A protein surface that mixes exposed hydrocarbon with charged groups makes conflicting demands: a partner must shield the nonpolar side chains from water without burying a charge unpaired. The HigA2-like helix-turn-helix domain-containing protein from Vibrio posed this problem with a largely helical site, where leucine and isoleucine lay close to lysine, arginine and glutamate.

Target sequence: MTKKTETPDGGSLSFRLILASRVKKEILERNWGQVEAAKNLETSQSRISYVMNLKVEELAEKSLLKMLILLGHEIDSELVEEHGEEFIRVEIHKPTK

Starting binder, a 117-residue nanobody: EVQLVESGGGLVQTGGSLRLSCTASGSISRFDVLGWYRQVPGTQYELVAGITDDDTTVYEDSVKGRFTISRDNAKNTLYLQMNSLKPEDTGMYYCAGILFGSLSGSWGQGTQVTVSS

The predicted pose of the binder on its target:
């Protein structure tokens, strides 16, 4: 009913797409090649390739969250209940300092 | 806050087609991800199709090859072309726009799609 919730829980595919899109943008902004990205994000080159091509079915949520944290993001999630329906609210931001 | 209004739902027979539209009160080009979501009765919401700001598209496996997401930034409209519809596609369809960071996403009221046998 309410439109206040930032995103509904659209399932793991939705959440992974949102996270992967952000990781991809961060890698591009830093001009990292895939080897450098894998090193800096403590992951494999194949997983970086999946991120860059948004092959989100191959990516675990936990892995993507770790990458965002290493990129300096703070990630908050909370379970929100409205009108008898549960939602996961996700806020992703970089602290200004 | 951008408001989203879905339209184009209705009753259609198996094998039929529908085109959903989602019109925004402001620019949709600023969203990092735009998507169509559905809730089949008795189930959780699922992403059906998503499109990023660089026009990369992602589809749920069950709709690949049958559904096409697209957008027209000049008209601030997101579309979902649904072909070869099946009864299991029945549900309430929602348009959503997501911005990363501390800004809230936008979420419409939904449009019903009902596919009869």
């Amino acid at each position: 009913m309410t439109k206040k919730t930032e995103t509904p829980d659209g399932g793991s595919l939705s959440f992974r797409l949102i996270l992967a899109s952000r990781v991809k943008k961060e890698i591009l902004e830093r001009n990292w090649g895939q080897v450098e990205a894998a090193k800096n994000l403590e992951t494999s080159q194949s997983r970086i390739s999946y991120v860059m091509n948004l092959k989100v079915e191959e990516l675990a949520e936990k892995s993507l969250l770790k990458m965002l944290i290493l990129l300096g993001h703070e990630i908050d999630s909370e379970l929100v209940e409205e009108h008898g329906e549960e939602f996961i609210r996700v806020e992703i931001h970089k602290p200004t300092k | 806050e951008v408001q989203l209004v879905e339209s184009g739902g209705g009753l259609v027979q198996t094998g039929g087609s529908l085109r959903l539209s989602c019109t925004a009160s402001g620019s949709i080009s600023r969203f990092d991800v735009l998507g169509w979501y559905r809730q089949v009765p008795g189930t959780q919401y699922e992403l059906v199709a998503g499109i990023t700001d660089d026009d990369t598209t992602v589809y749920e496996d069950s709709v690949k090859g049958r559904f096409t997401i697209s957008r027209d930034n000049a008209k601030n409209t997101l579309y979902l072309q649904m072909n070869s519809l099946k009864p299991e596609d029945t549900g309430m369809y929602y348009c959503a726009g997501i911005l990363f960071g501390s800004l809230s996403g936008s979420w419409g009221q939904g449009t019903q799609v009902t596919v009869s046998s």

All structures and outcomes here were predictions from a structural model, and no binding was measured experimentally. Residues are numbered sequentially along each chain, not by an antibody scheme. Each mutation was made in the nanobody and compared with the baseline, the best design up to that point.

## Trial 1: Asp54Ser

Asp54Ser, in CDR2, was disfavored by the calculation. The aspartate had formed a salt bridge with target Lys24, and the serine variant could not be placed reliably. Serine can form hydrogen bonds but carries no charge, so losing the ion pair was a likely cause. Asp54 was retained.

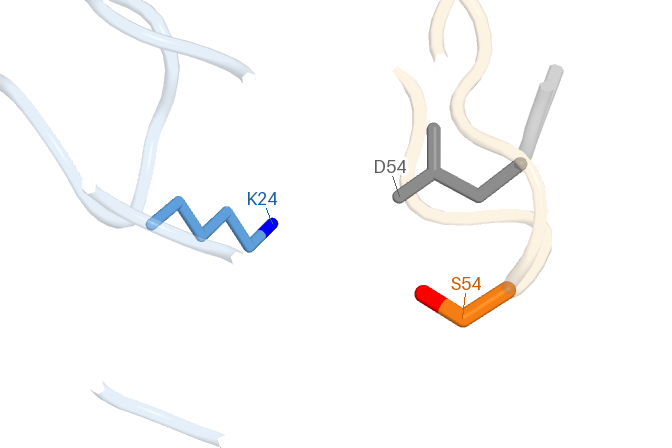
Asp54Ser near target Lys24, with the old side chain in gray, the new one in orange and the target in blue. Dashes in these pictures mark polar contacts in a single prediction; the text goes by what most predictions agree on, which may be fewer bonds.

## Trial 2: Val58Tyr

The calculation favored Val58Tyr, also in CDR2. Valine had rested against target Leu17. Tyrosine kept that contact, reached target Val56 and Glu57, and formed a hydrogen bond with the glutamate. Elsewhere, binder Leu47 and Phe100 gained nonpolar contacts, although Leu47 lost a backbone hydrogen bond to target Gly10. The larger side chain probably covered the hydrophobic patch more fully. Tyr58 entered the baseline.

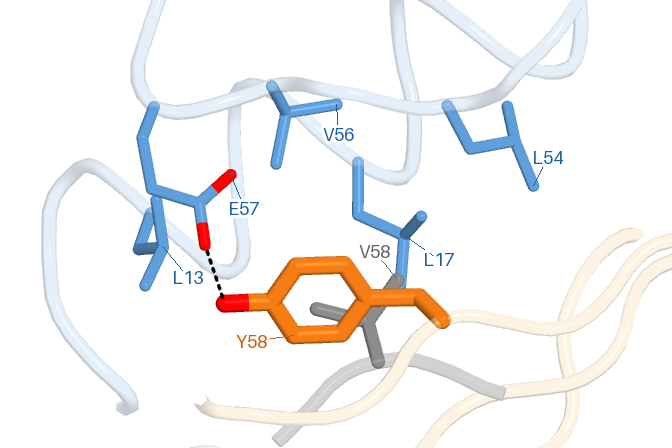
Val58Tyr with target Leu13, Leu17, Leu54, Val56 and Glu57.

## Trial 3: Thr52Ile

Thr52Ile, in the same loop, was predicted to be advantageous. In the baseline, threonine lay against target Ser21; isoleucine touched both Ser21 and target Leu54. Binder Tyr37 also gained contact with target Pro8. Exchanging a hydroxyl for hydrocarbon while keeping the branched shape plausibly suited the neighboring leucine. Ile52 was carried forward alongside Tyr58.

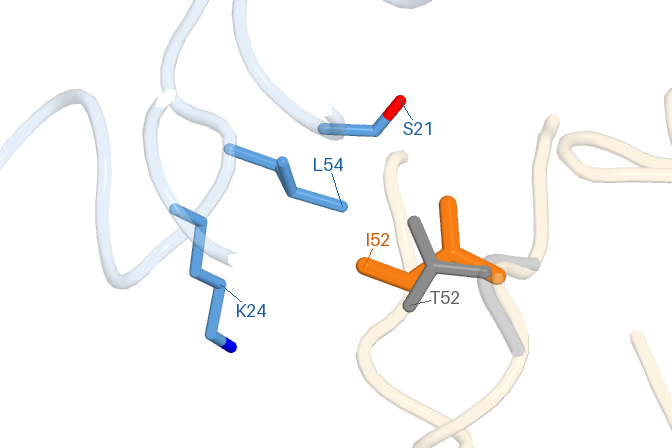
Thr52Ile with target Ser21, Lys24 and Leu54.

## Trial 4: Gly105Ala

Gly105Ala, in CDR3, was strongly disfavored. Glycine had only grazed target Lys4, Thr5 and Glu6, yet adding a methyl group left the model without a dependable complex. Such light contacts did not explain the loss. The loop may have needed glycine's small size or backbone freedom, and the baseline kept it.

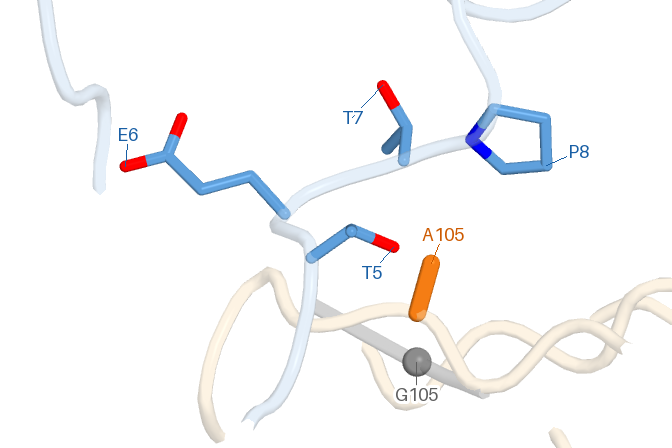
Gly105Ala laid onto the earlier design's pose, near target Thr5, Glu6, Thr7 and Pro8.

## Trial 5: Gly105Asp

Gly105Asp was predicted to be severely damaging. It put a carboxylate where glycine had skirted the target's N-terminal segment, and the binding arrangement became uncertain. Repulsion from target Glu6 was conceivable, but neutral alanine had also fared badly, making the loss of glycine the simpler explanation. The mutation was discarded.

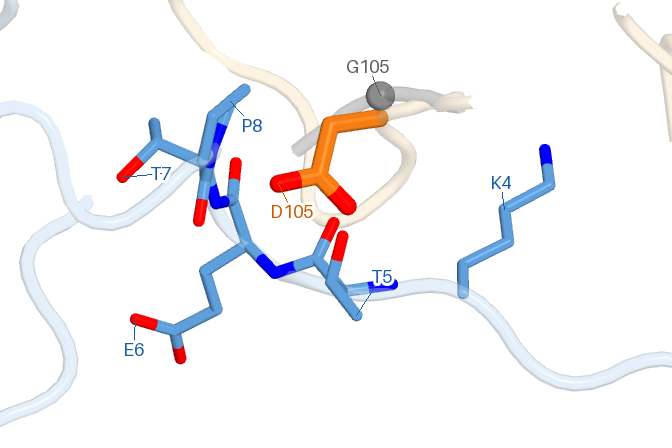
Gly105Asp superimposed on the earlier design's pose, beside target residues Lys4 to Pro8.

## Trial 6: Gly101Glu

Gly101Glu, also in CDR3, was favored by the calculation. A backbone hydrogen bond from glycine to target Ile92 gave way to a salt bridge from glutamate to target Arg22. Binder Lys64 also paired with target Glu57, while binder Asp53 lost its bridge to target Lys25, and Ile52 its contact with target Ser21. The new charge pairing apparently outweighed the losses. The baseline now carried Ile52, Tyr58 and Glu101.

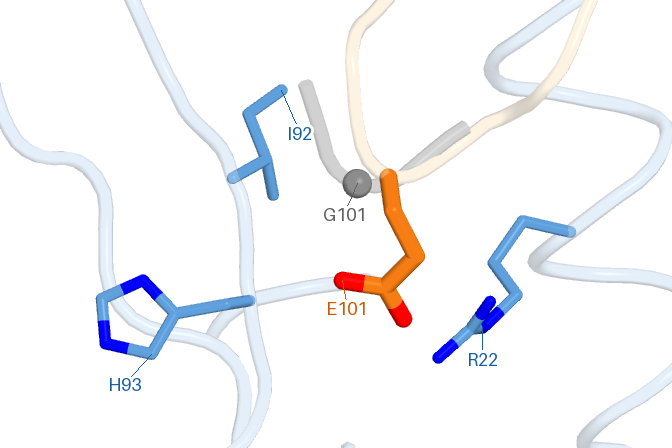
Gly101Glu with target Arg22, Ile92 and His93.

## Trial 7: Phe100Leu

The calculation strongly disfavored Phe100Leu, in CDR3. The phenyl ring had nestled among target Ile18, Arg22, Leu68, His73 and Ile92, whereas leucine yielded no trustworthy placement. Hydrophobicity alone seemed insufficient at a site that could use the breadth of a flat ring. Phe100 stayed.

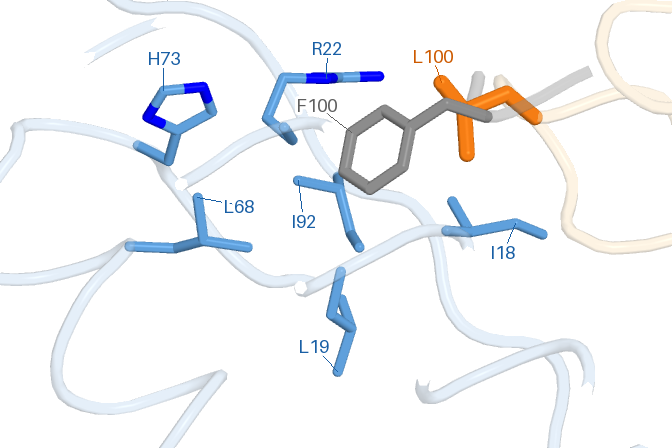
Phe100Leu among target Ile18, Leu19, Arg22, Leu68, His73 and Ile92.

## Trial 8: Arg30Ile

Arg30Ile, in CDR1, was predicted to be tolerated, with no clear gain. Neither side chain made lasting contact with the target, which probably explained the indifference to charge. The bridge from binder Lys64 to target Glu57 disappeared at no evident cost. The baseline kept Arg30.

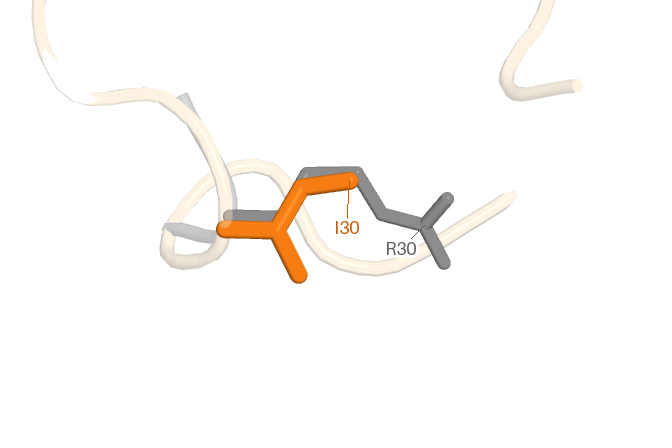
Arg30Ile, with no target residue close enough to be drawn.

## Trial 9: Ser106Val

The calculation was indifferent to Ser106Val, in CDR3. Neither residue engaged the target steadily, so the added hydrocarbon presumably had little to cover. Binder Ile52 regained target Ser21, and the Lys64 salt bridge again lapsed. The mutation was not adopted.

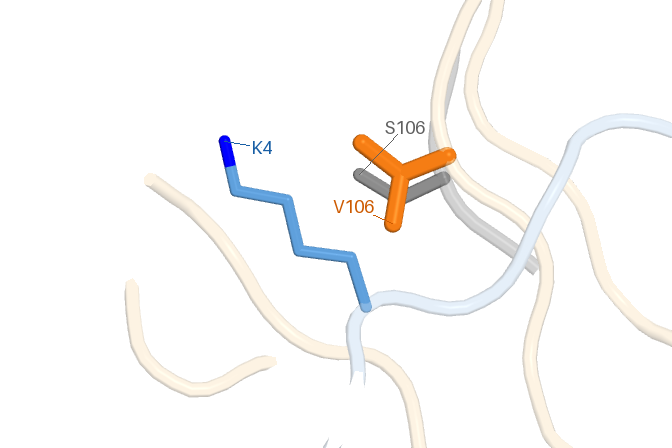
Ser106Val near target Lys4.

## Trial 10: Thr57Ile

Thr57Ile, in CDR2, was predicted to be highly damaging. Threonine had only brushed target Asn53 and Leu54, but the isoleucine variant had no well-defined binding mode. The contacts offered little explanation; threonine's compact, polar side chain may have supported the local fold. Thr57 was retained.

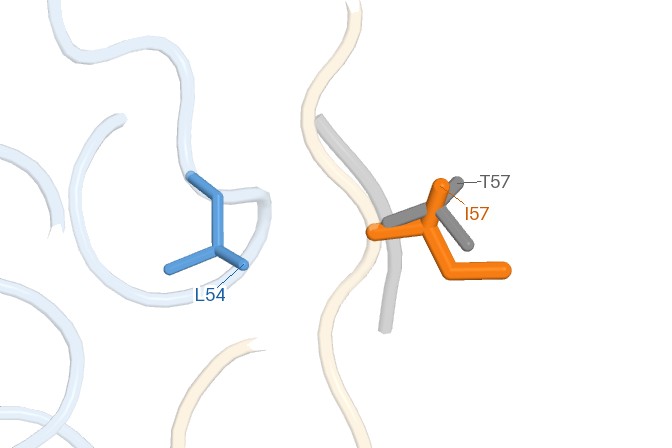
Thr57Ile laid onto the earlier design's pose, near target Leu54.

## Trial 11: Tyr58Phe

Tyr58Phe was predicted to be tolerated, leaving the design about level. Tyrosine lay against target Leu17 and Val56, and its earlier hydrogen bond to target Glu57 was already absent from this baseline. Phenylalanine preserved the nonpolar contacts and added target Leu13. The ring, more than the hydroxyl, therefore seemed to account for the gain over valine. Tyr58 remained.

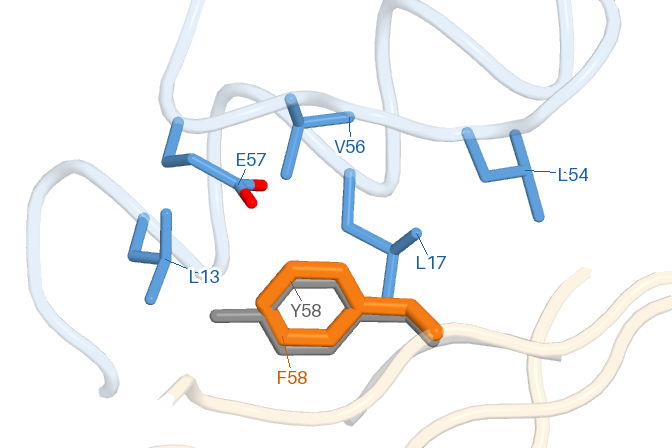
Tyr58Phe with target Leu13, Leu17, Leu54, Val56 and Glu57.

## Trial 12: Asp54Arg

Asp54Arg was heavily disfavored by the calculation. The salt bridge to target Lys24 vanished, and arginine found no stable partner. The nanobody shifted: its Asp53 engaged target Arg22 and Lys25, while its Val33 left target Leu17 and its Tyr37 left target Gly10 and Ser14. Replacing attraction to the lysine with repulsion probably drove the displacement. The baseline was unchanged.

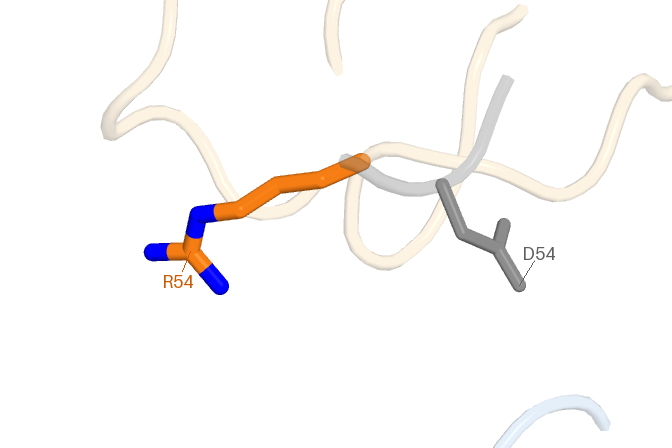
Asp54Arg with the old binder laid onto the new pose, and no target residue near enough to be drawn.

## Trial 13: Phe100Gln

Phe100Gln was predicted to be very damaging. With a flexible amide replacing the ring that had spanned target Ile18, Leu68, Ile92 and their neighbors, no convincing complex emerged. Glutamine presumably supplied neither the shape nor the nonpolar surface required, and it was not kept.

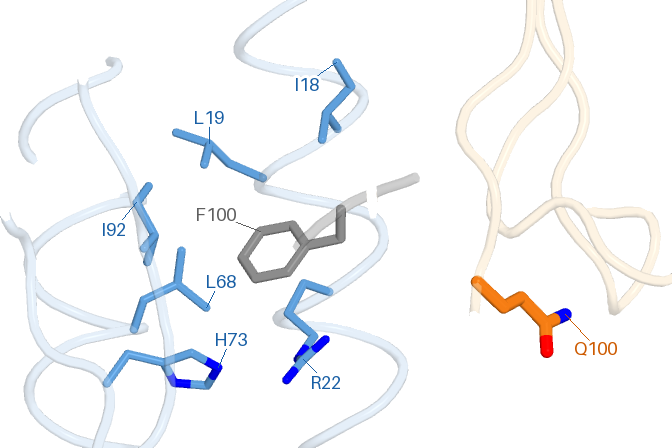
Phe100Gln superimposed on the earlier design's pose, among target Ile18, Arg22, Leu68, His73 and Ile92.

## Trial 14: Phe100Tyr

Phe100Tyr proved neutral in the calculation. Tyrosine reproduced the phenylalanine contacts and added a hydrogen bond to target His73. That bond brought no clear benefit, perhaps because it only repaid the cost of taking the hydroxyl out of water. The result supported a need for an aromatic ring, and the baseline kept Phe100.

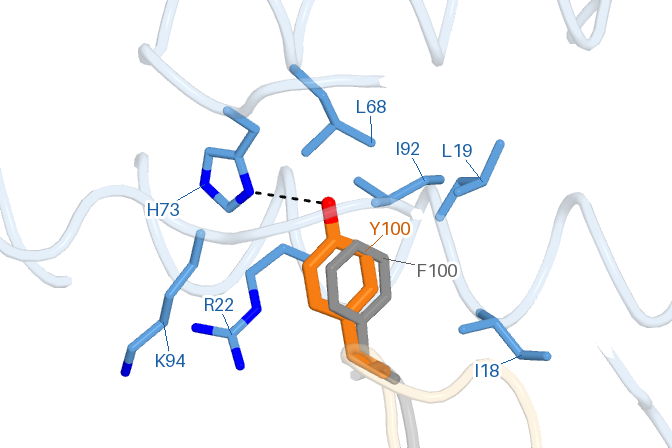
Phe100Tyr with target Ile18, Leu19, Arg22, Leu68, His73, Ile92 and Lys94.

## Trial 15: Asp54Glu

The calculation weighed heavily against Asp54Glu. Glutamate preserved the charge that had paired with target Lys24, yet the model could not position the variant with confidence. Together with the serine and arginine results, this suggested that the position required aspartate's short reach as well as its charge. Asp54 stayed.

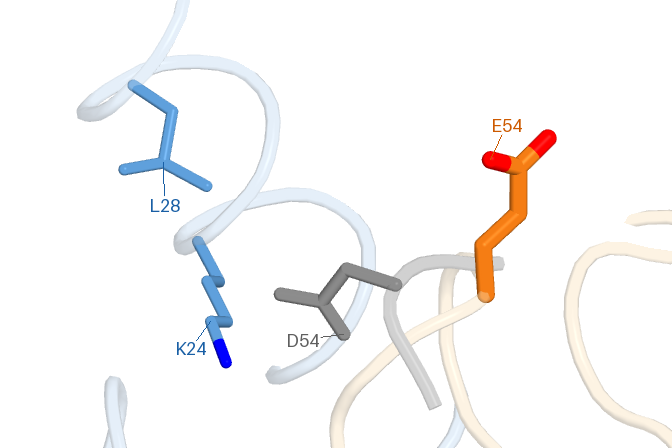
Asp54Glu laid onto the earlier design's pose, near target Lys24 and Leu28.

## Trial 16: Thr57Arg

Thr57Arg was strongly disfavored. A long cation replaced a residue only marginally in contact with target Asn53 and Leu54, and no reliable arrangement was found. Since isoleucine and arginine differ so much, their shared outcome hinted at a structural role for threonine, which was kept.

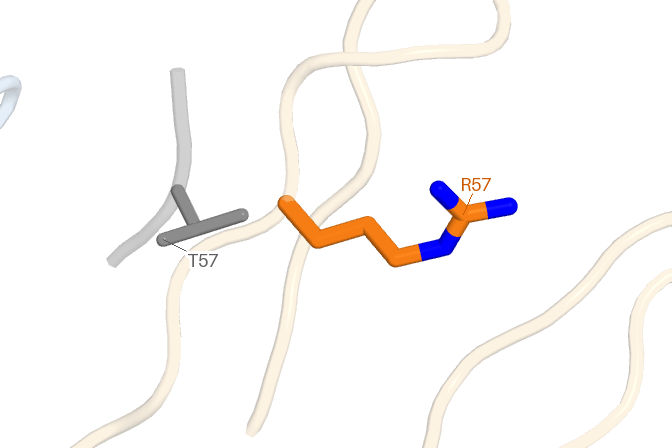
Thr57Arg, with no target residue within drawing range.

## Trial 17: Ile52Arg

Ile52Arg was predicted to be severely damaging. Isoleucine had covered target Leu54, and the arginine variant lacked a credible binding geometry. A bulky positive group was probably ill suited to a nonpolar contact near target Lys24 and Lys25. Ile52 remained in the baseline.

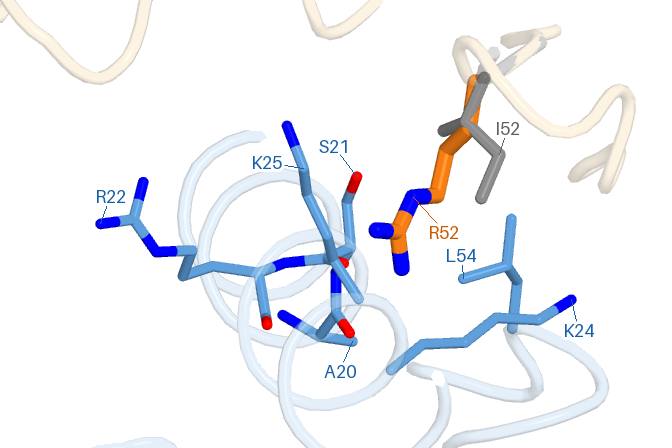
Ile52Arg superimposed on the earlier design's pose, with target Ser21, Arg22, Lys24, Lys25 and Leu54.

## Trial 18: Val33Ile

Val33Ile, in CDR1, was disfavored by the calculation. Valine fitted against target Leu17 and Ile18; isoleucine kept both and also reached target Ser21. These contacts did not account for the decline, although the extra carbon may have crowded an already snug fit. Val33 was retained.

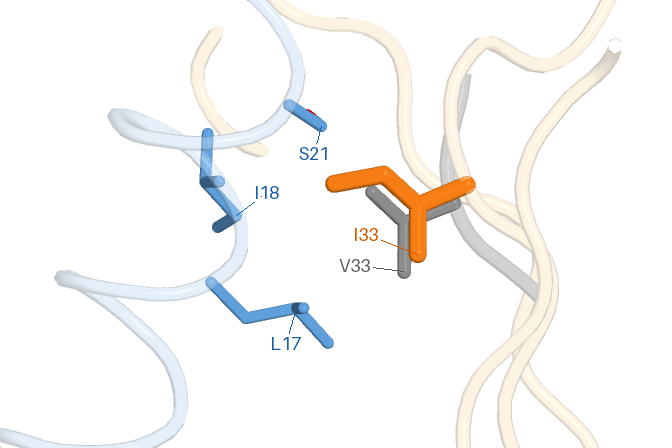
Val33Ile with target Leu17, Ile18 and Ser21.

## Trial 19: Phe100Ser

Phe100Ser was sharply disfavored. In place of the ring's extensive packing, serine made only glancing contact with target Ile18 and Arg22. Binder Val33 lost target Ile18 and binder Lys64 lost its salt bridge, while binder Asp53 regained target Lys25. The small side chain probably left the hydrophobic site unfilled, and it was rejected.

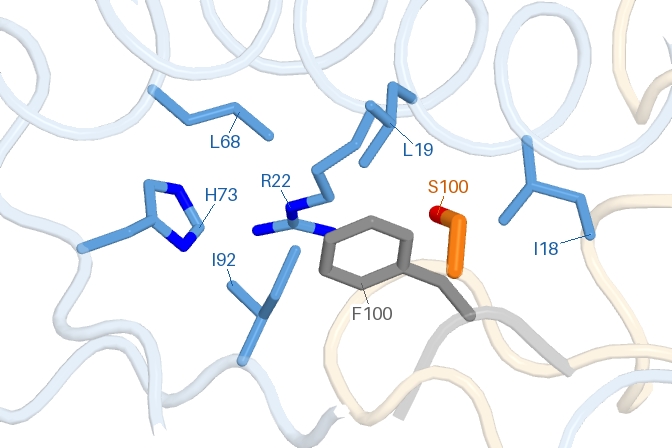
Phe100Ser among target Ile18, Leu19, Arg22, Leu68, His73 and Ile92.

## What the target asked of a binder

The best design overall was the baseline established in trial 6, carrying Thr52Ile, Val58Tyr and Gly101Glu. The calculation favored it strongly over the starting nanobody, although its modelled interface was only moderately confident.

Final sequence: EVQLVESGGGLVQTGGSLRLSCTASGSISRFDVLGWYRQVPGTQYELVAGIIDDDTTYYEDSVKGRFTISRDNAKNTLYLQMNSLKPEDTGMYYCAGILFESLSGSWGQGTQVTVSS

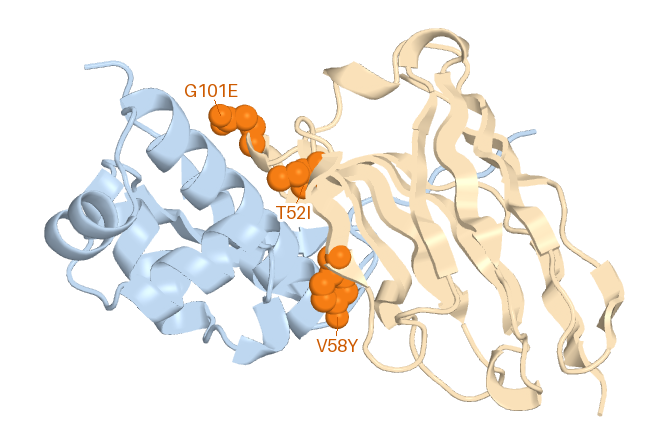
The final complex, with the target in pale blue, the binder in pale orange and the side chains that differ from the start as orange spheres.

The predictions favored a hydrophobic center anchored by aromatic rings. Binder position 100 needed phenylalanine or tyrosine against target Ile18, Arg22, Leu68, His73 and Ile92, and position 58 did equally well with either ring over target Leu17 and Val56. Isoleucine suited position 52, beside target Leu54, while valine was preferred at 33, against target Leu17 and Ile18. Binder Tyr37, Leu47, Thr56, Ile98, Leu103 and Trp107 also lined the modelled interface but were never varied.

Around this center, the predictions favored acidic side chains matched to the target's basic ones: aspartate specifically at binder position 54 for Lys24, and glutamate at 101 for Arg22. They argued against nonaromatic residues at 100, arginine at 52, extra bulk at 33, and replacement of Asp54. They also favored leaving binder Thr57 and Gly105 alone, since every substitution tried there was predicted to be highly damaging despite how lightly those residues touched the target.